# Mutating a nanobody against a Dabb family protein

The target is a Dabb family protein from Bacillaceae.

Target sequence: MVEHLTFINFGNEEIEDKKVDLIDKIKAFNNHIPGVIDAQAGENFKEGFDFGISIRFKDKKSFEEYIPHPKHQEVASLLREMEMSDFTVVDFEF

Starting nanobody, numbered sequentially along the chain: QVQLQESGGGLVQAGGSLRLSCAASGTIDFLLLMGWYRQAPGKEREFVAAIHYLGLEMYADSVKGRFTISRDNAKNTVYLQMNSLKPEDTAVYYCAVKLTSRFSGIKPNYWGQGTQVTVSS

Folding the sequences together gives this model.
């Protein structure tokens, strides 16, 4: 399995409705993207990064096919509109 | 070892557009973050834009809405579309690569030679 973790800071406070839309789109990935086992996203309730995304894939092949997928690109476009100020990504197999 | 080759710089009038390209070559499996920095005479090199191979994009405040970064993962090439250029955009533009998915706190591992962009009023 592959775990894809993304942690994000947003520079703009006036994006709360976009955060809701972002969460809904990510949580729907396992219904639309082959090989996604689970997808979760939410605001950090502690100090650190503002927002977290966790997507679990069946294997590395499914992760590679996710990259060009239209539903992933839709989320990437929404994130562009939300004007991230920082991010980091961790990918690991288990 | 990664080599970076920029192209597309030049002289343009204020309000004009340029498209920069940077092709990466060499013996590397992943180019996680590709991006652009710029240095005006007498100033420190500053961040312009970066893009992760998964499509996450970052922009300096001074270029938001005017510049668009993109990449072609199959070609290991990053592009910078610069619209509505201003005289203050005049600088040497450097392609850069980070072998990490962290945007902040880490300096690029590889740099290009730079391409001159000059915006006349």
């Amino acid at each position: 399995m592959v775990e894809h973790l993304t942690f994000i800071n947003f520079g703009n406070e006036e994006i709360e409705d976009k955060k809701v839309d972002l969460i809904d789109k990510i949580k729907a990935f396992n219904n639309h993207i082959p090989g996604v086992i689970d997808a979760q996203a939410g605001e950090n309730f502690k100090e650190g990064f503002d927002f977290g995304i966790s997507i679990r894939f069946k294997d590395k092949k499914s992760f590679e096919e996710y990259i060009p997928h239209p539903k992933h690109q839709e989320v990437a476009s929404l994130l562009r509109e939300m004007e991230m100020s920082d991010f980091t990504v961790v990918d690991f197999e288990f | 070892q990664v080599q970076l080759q920029e192209s597309g710089g030049g002289l343009v009038q204020a309000g004009g557009s340029l498209r920069l390209s940077c092709a990466a070559s060499g013996t590397i499996d992943f180019l996680l973050l590709m991006g652009w920095y710029r240095q005006a005479p007498g100033k420190e090199r500053e961040f312009v834009a970066a893009i992760h191979y998964l499509g996450l994009e970052m922009y300096a405040d001074s270029v938001k809405g005017r510049f668009t970064i993109s990449r072609d993962n199959a070609k290991n090439t990053v592009y910078l579309q610069m619209n509505s250029l201003k005289p203050e955009d005049t600088a040497v533009y450097y392609c850069a690569v980070k072998l990490t998915s962290r945007f902040s706190g880490i300096k690029p591992n590889y740099w290009g030679q730079g391409t001159q962009v000059t915006v006349s009023s």

Every structure and binding outcome here is computed, and none has been measured.

## Ser101Asp

Does Ser101Asp improve binding over the template, meaning the best design so far?

Prediction: No, binding declines sharply. Ser101, in the binder's CDR3, rests against Val89 on a target strand. With aspartate, no reliable binding pose emerges, perhaps because a charge is costly to bury beside valine. Serine stays.

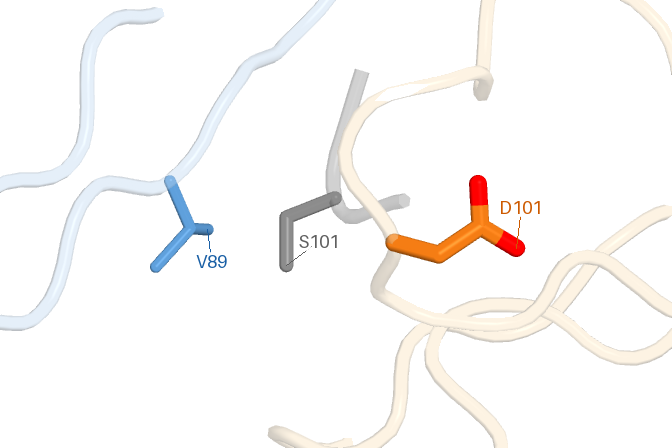
Ser101Asp overlaid on the template's pose near target Val89, with the old side chain gray, the new one orange and the target blue. The close-ups each come from a single predicted structure, whose polar contacts are dashed; some don't hold up in repeat predictions, and the text doesn't count them.

## His52Leu

Is His52Leu a gain-of-affinity mutation?

Prediction: No, it greatly reduces modelled affinity. His52 in CDR2 lies against target Phe87 and Val89, and the variant cannot be placed with confidence. Leucine is hydrophobic like those partners, so histidine's flat shape or polarity may be what matters. The template is unchanged.

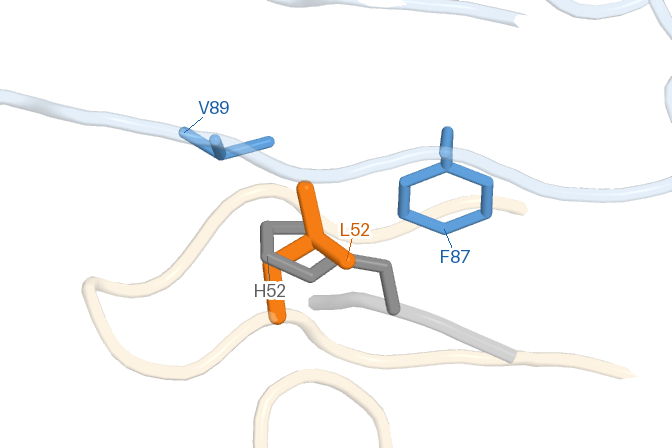
His52Leu beside target Phe87 and Val89.

## Met58Val

What is the call on Met58Val: keep, cut or indifferent?

Prediction: Keep; binding improves. Met58 in CDR2 stretches along target Met84, Ser85, Asp86 and Phe87, and valine retains all but Asp86. A shorter, less flexible side chain may cover this patch at a lower cost in lost motion. This variant becomes the template.

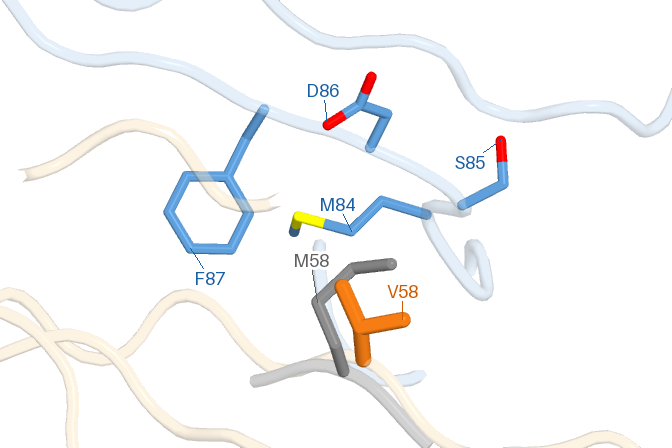
Met58Val with target Met84, Ser85, Asp86 and Phe87.

## Leu56Trp/Glu57Trp

If Leu56Trp/Glu57Trp were made, would binding suffer?

Prediction: Yes, severely. In CDR2, Leu56 nestles against target Met84 and Phe87, while Glu57 forms a salt bridge with Arg80 on a target helix. The variant has no dependable pose and is dropped. Added bulk, lost charge or both could be responsible.

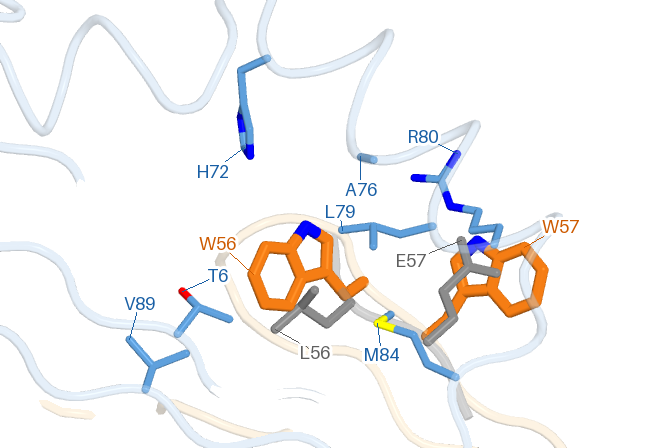
Leu56Trp/Glu57Trp among target residues including Leu79, Arg80 and Met84.

## Glu57Tyr/Phe103Ala

Does Glu57Tyr/Phe103Ala improve, impair or maintain binding?

Prediction: It likely impairs binding greatly. The pair removes the charge facing target Arg80 and the CDR3 ring that lies on target Asp86 and Phe87. No convincing complex results, and this variant cannot separate the two effects. Neither mutation is kept.

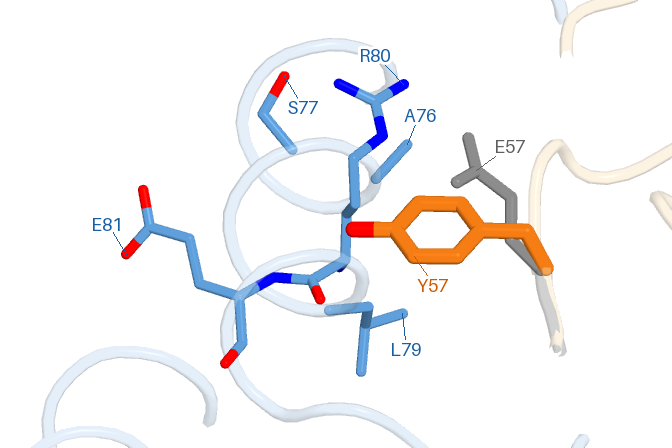
Glu57Tyr superimposed on the template's pose near target Ala76, Arg80 and Glu81.

## Tyr53Arg

Compared with the template, does the Tyr53Arg variant bind better?

Prediction: No, binding is on a par. Tyr53 in CDR2 leans on Ile67 in a target helix, whereas arginine makes a salt bridge with target Glu64. The new charge pair seems to offset the lost packing, and the template keeps tyrosine.

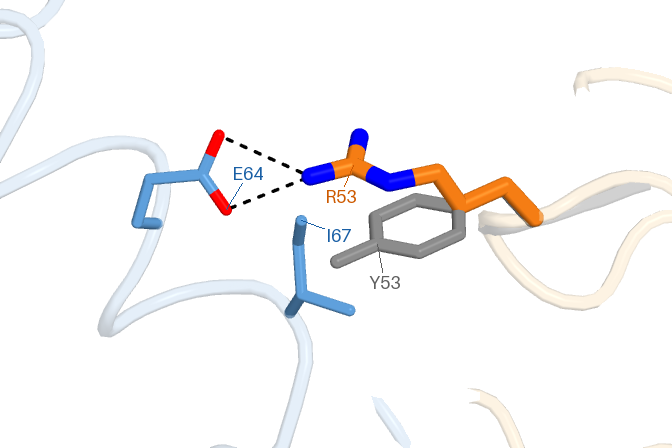
Tyr53Arg with target Glu64 and Ile67.

## Phe103Leu

Does Phe103Leu bring a gain in affinity?

Prediction: No, computed affinity falls steeply. Leucine preserves the packing against target Asp86 and Phe87 and the backbone-to-backbone hydrogen bond with Phe87. However, the binder's neighbouring Ser104 loses its backbone hydrogen bond to Asp86. The aromatic ring may help seat CDR3 along the target strand, and it stays.

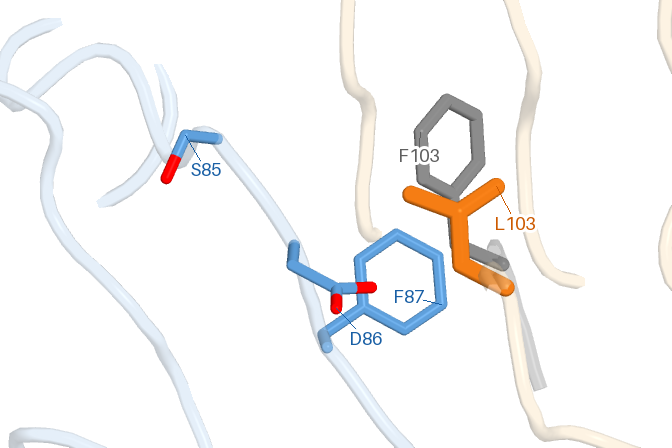
Phe103Leu against target Ser85, Asp86 and Phe87.

## Leu56Gly/Ser101Ala

Keep, cut or indifferent: where does Leu56Gly/Ser101Ala fall?

Prediction: Cut; binding is far worse. Glycine removes the side chain that meets target Met84 and Phe87, and alanine removes a hydroxyl near target Val89. The pose becomes uncertain, and either loss could be the cause.

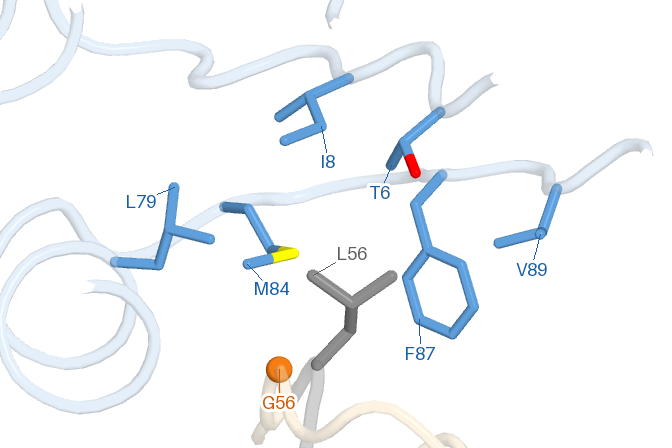
Leu56Gly laid over the template's pose near target Thr6, Met84 and Phe87.

## Leu33Gly

Would binding suffer with Leu33Gly?

Prediction: Yes, badly. Leu33 reaches from CDR1 to target Phe87, and without it the nanobody finds no trustworthy placement. Glycine probably leaves a gap beside the ring and may loosen the binder's backbone. The template stands.

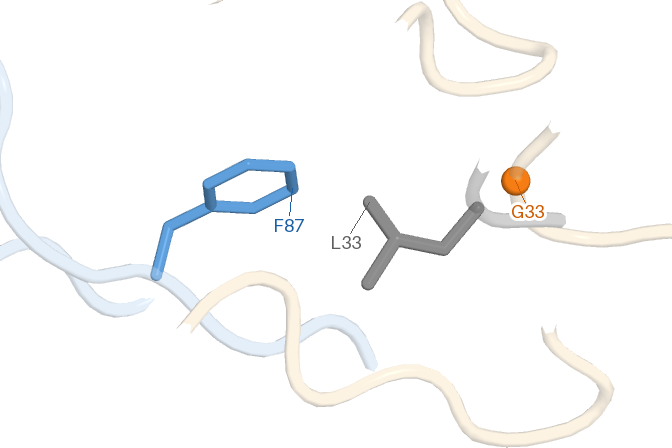
Leu33Gly next to target Phe87.

## Leu56Ile

Is Leu56Ile likely to improve, impair or maintain binding?

Prediction: It likely impairs binding severely. Isoleucine matches leucine in size and is also hydrophobic, yet no reliable complex emerges. Its branch sits closer to the backbone, which may spoil the fit against target Met84 and Phe87. Leucine stays.

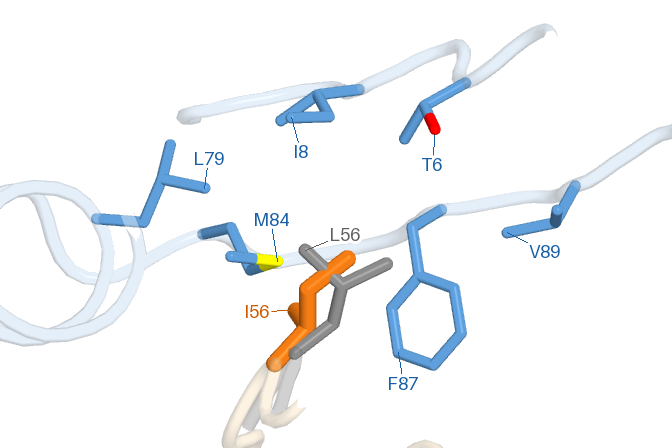
Leu56Ile overlaid on the template's pose beside target Leu79, Met84 and Phe87.

## Gly55His

Does the Gly55His variant bind better than the template?

Prediction: Yes, binding improves. Gly55 in CDR2 only grazes Ala76 on a target helix, and histidine brushes target His72, Gln73 and Ala76. Such light contacts do not clearly explain the gain. His55 joins Val58 in the template.

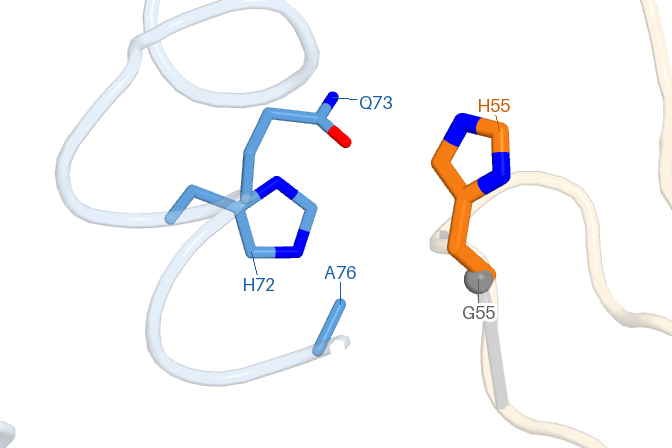
Gly55His with target His72, Gln73 and Ala76.

## Leu54Asn

Is Leu54Asn a gain-of-affinity mutation?

Prediction: No, expected affinity is about the same. Leu54 in CDR2 contacts target His4, Phe63, Tyr66 and Ile67. Asparagine trades that packing for a hydrogen bond to His4 and retains the backbone hydrogen bond to target His72, while binder Leu56 loses touch with target Thr6. The polar bond may compensate for these losses. The template does not change.

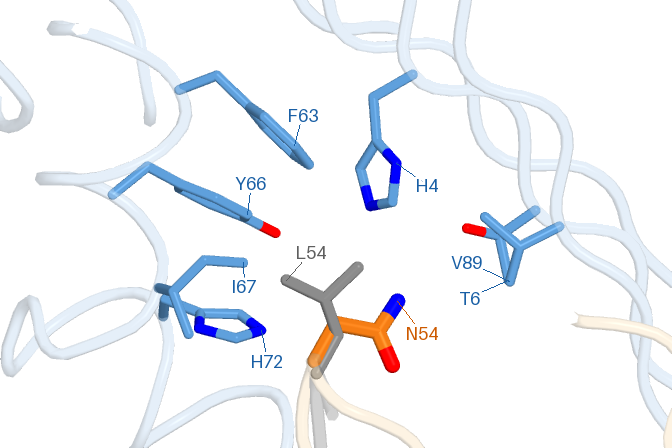
Leu54Asn amid target His4, Phe63, Tyr66, Ile67 and His72.

## Glu57Tyr

What is the call on Glu57Tyr alone: keep, cut or indifferent?

Prediction: Cut; binding worsens greatly. Even with binder Phe103 intact, this mutation leaves the pose unresolved. Tyrosine cannot replace the salt bridge to target Arg80, which suggests that the negative charge matters here.

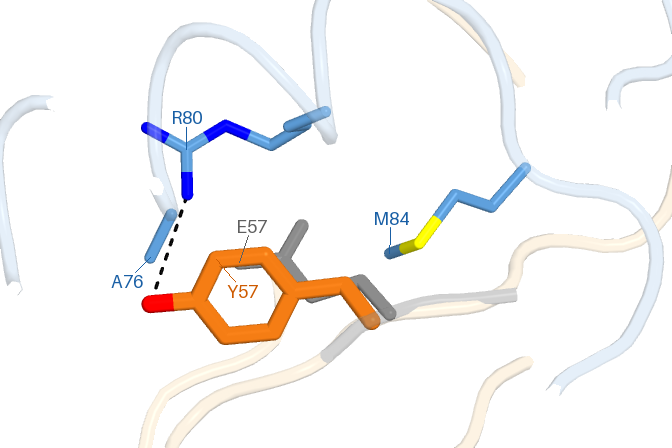
Glu57Tyr near target Ala76, Arg80 and Met84.

## Arg102Trp

If Arg102Trp were made, would binding suffer?

Prediction: Yes, heavily. Arg102 in CDR3 merely skims target Phe87 and Thr88, so its contacts do not explain why the variant lacks a dependable pose. Tryptophan might crowd the strand or reshape the loop. Arginine stays.

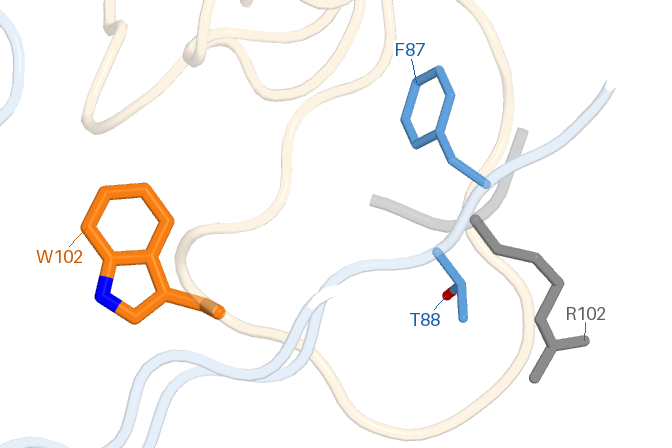
Arg102Trp superimposed on the template's pose beside target Phe87 and Thr88.

## Leu33Ile/Leu54Ile

Does Leu33Ile/Leu54Ile improve, impair or maintain binding?

Prediction: It likely improves binding greatly. Ile33 still meets target Phe87. Ile54 keeps target His4 and Ile67 and the backbone hydrogen bond to His72, but gives up Phe63 and Tyr66. Nearby, binder Tyr53 gains a hydrogen bond to target Glu64. The isoleucines may settle the loops into a better fit, though neither can be credited alone. Both enter the template.

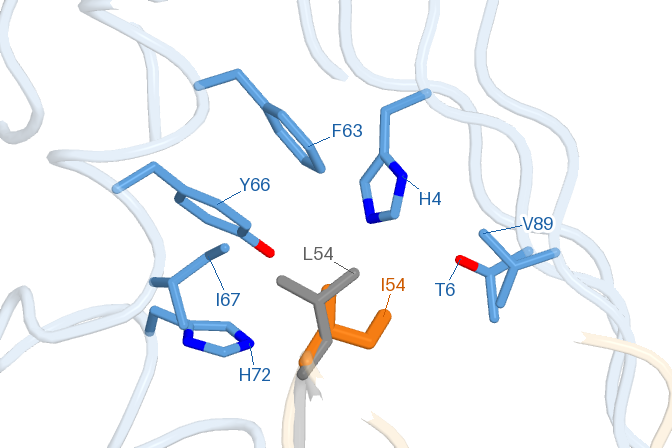
Leu54Ile with target His4, Phe63, Tyr66, Ile67 and His72.

## Leu56Pro/Ser104Asp

Compared with the template, does Leu56Pro/Ser104Asp improve binding?

Prediction: No, binding declines sharply. Leu56 now sits against target Thr6, Met84 and Phe87, and Ser104 in CDR3 hydrogen-bonds to target Asp86. The variant yields no convincing complex and is set aside. Proline could distort CDR2, aspartate could repel Asp86, or both.

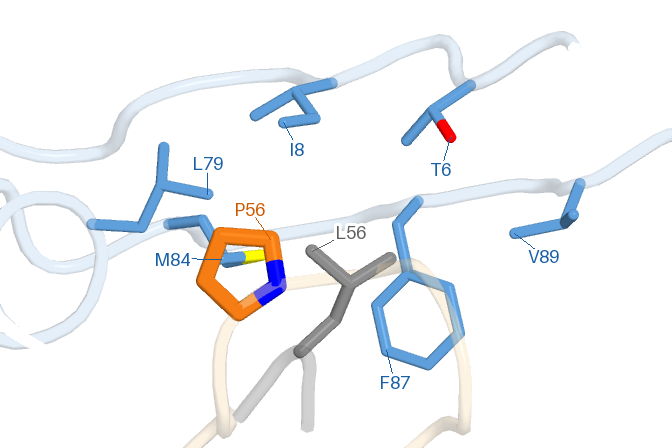
Leu56Pro laid over the template's pose near target Thr6, Met84 and Phe87.

## Leu56Ala

Does Leu56Ala raise affinity?

Prediction: No, modelled affinity is much lower. Alanine still touches target Met84 and Phe87 but no longer reaches Thr6. A methyl group probably underfills this largely hydrophobic space, so leucine remains.

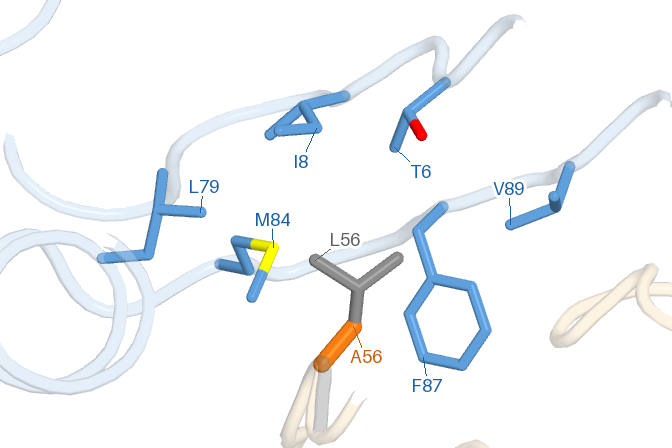
Leu56Ala among target residues including Thr6, Met84 and Phe87.

## Leu56Glu

Keep, cut or indifferent: where does Leu56Glu fall?

Prediction: Cut; binding is far worse. Glutamate brings a charge to the spot where leucine meets target Thr6, Met84 and Phe87, and the nanobody cannot be placed reliably. Stripping water from a carboxylate in such oily surroundings is probably too costly.

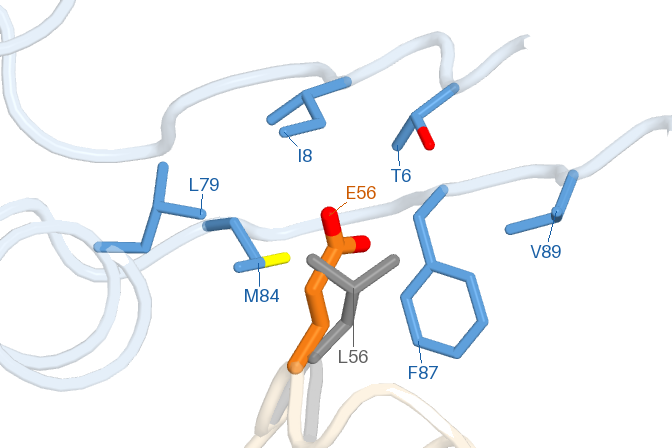
Leu56Glu overlaid on the template's pose with target Thr6, Ile8, Met84 and Phe87.

## What this target wants from a binder

The best design carries Leu33Ile/Leu54Ile/Gly55His/Met58Val. It is predicted to bind far better than the starting nanobody, with a confidently modelled interface.

Final sequence: QVQLQESGGGLVQAGGSLRLSCAASGTIDFLLIMGWYRQAPGKEREFVAAIHYIHLEVYADSVKGRFTISRDNAKNTVYLQMNSLKPEDTAVYYCAVKLTSRFSGIKPNYWGQGTQVTVSS

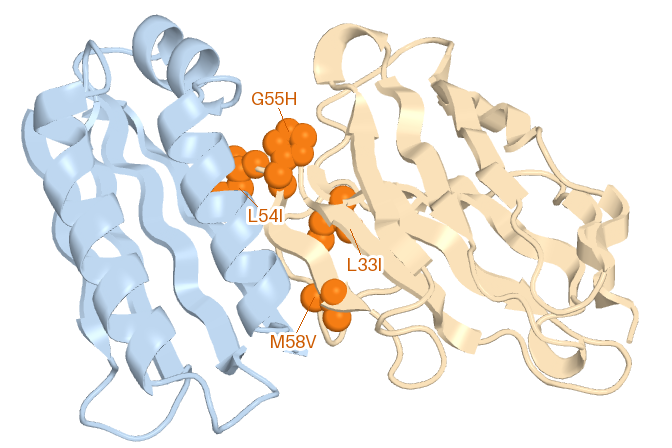
The final complex, with the target pale blue, the binder pale orange and the side chains that differ from the start as orange spheres.

The predictions favor close packing around target Phe87, supplied by binder Ile33, His52, Leu56, Val58 and Phe103. Shape appears to count as much as hydrophobicity: position 56 prefers leucine to isoleucine, alanine or glutamate, positions 52 and 103 prefer their rings to leucine, and position 58 prefers valine to methionine.

Around that core, they favor Glu57 opposite target Arg80 and a small, neutral Ser101 beside target Val89. The final model also pairs binder Ser104 with target Asp86 and framework Lys64 with target Glu83, though neither is tested alone.

Binder positions 53 to 55 offer more freedom. Tyrosine and arginine fare alike at 53, histidine outperforms glycine at 55, and 54 tolerates asparagine, with the best result coming from isoleucines at both 33 and 54.

The predictions argue against stripping the side chain from 33, putting a negative charge at 56 or 101, removing the charge at 57, or introducing tryptophan at 102.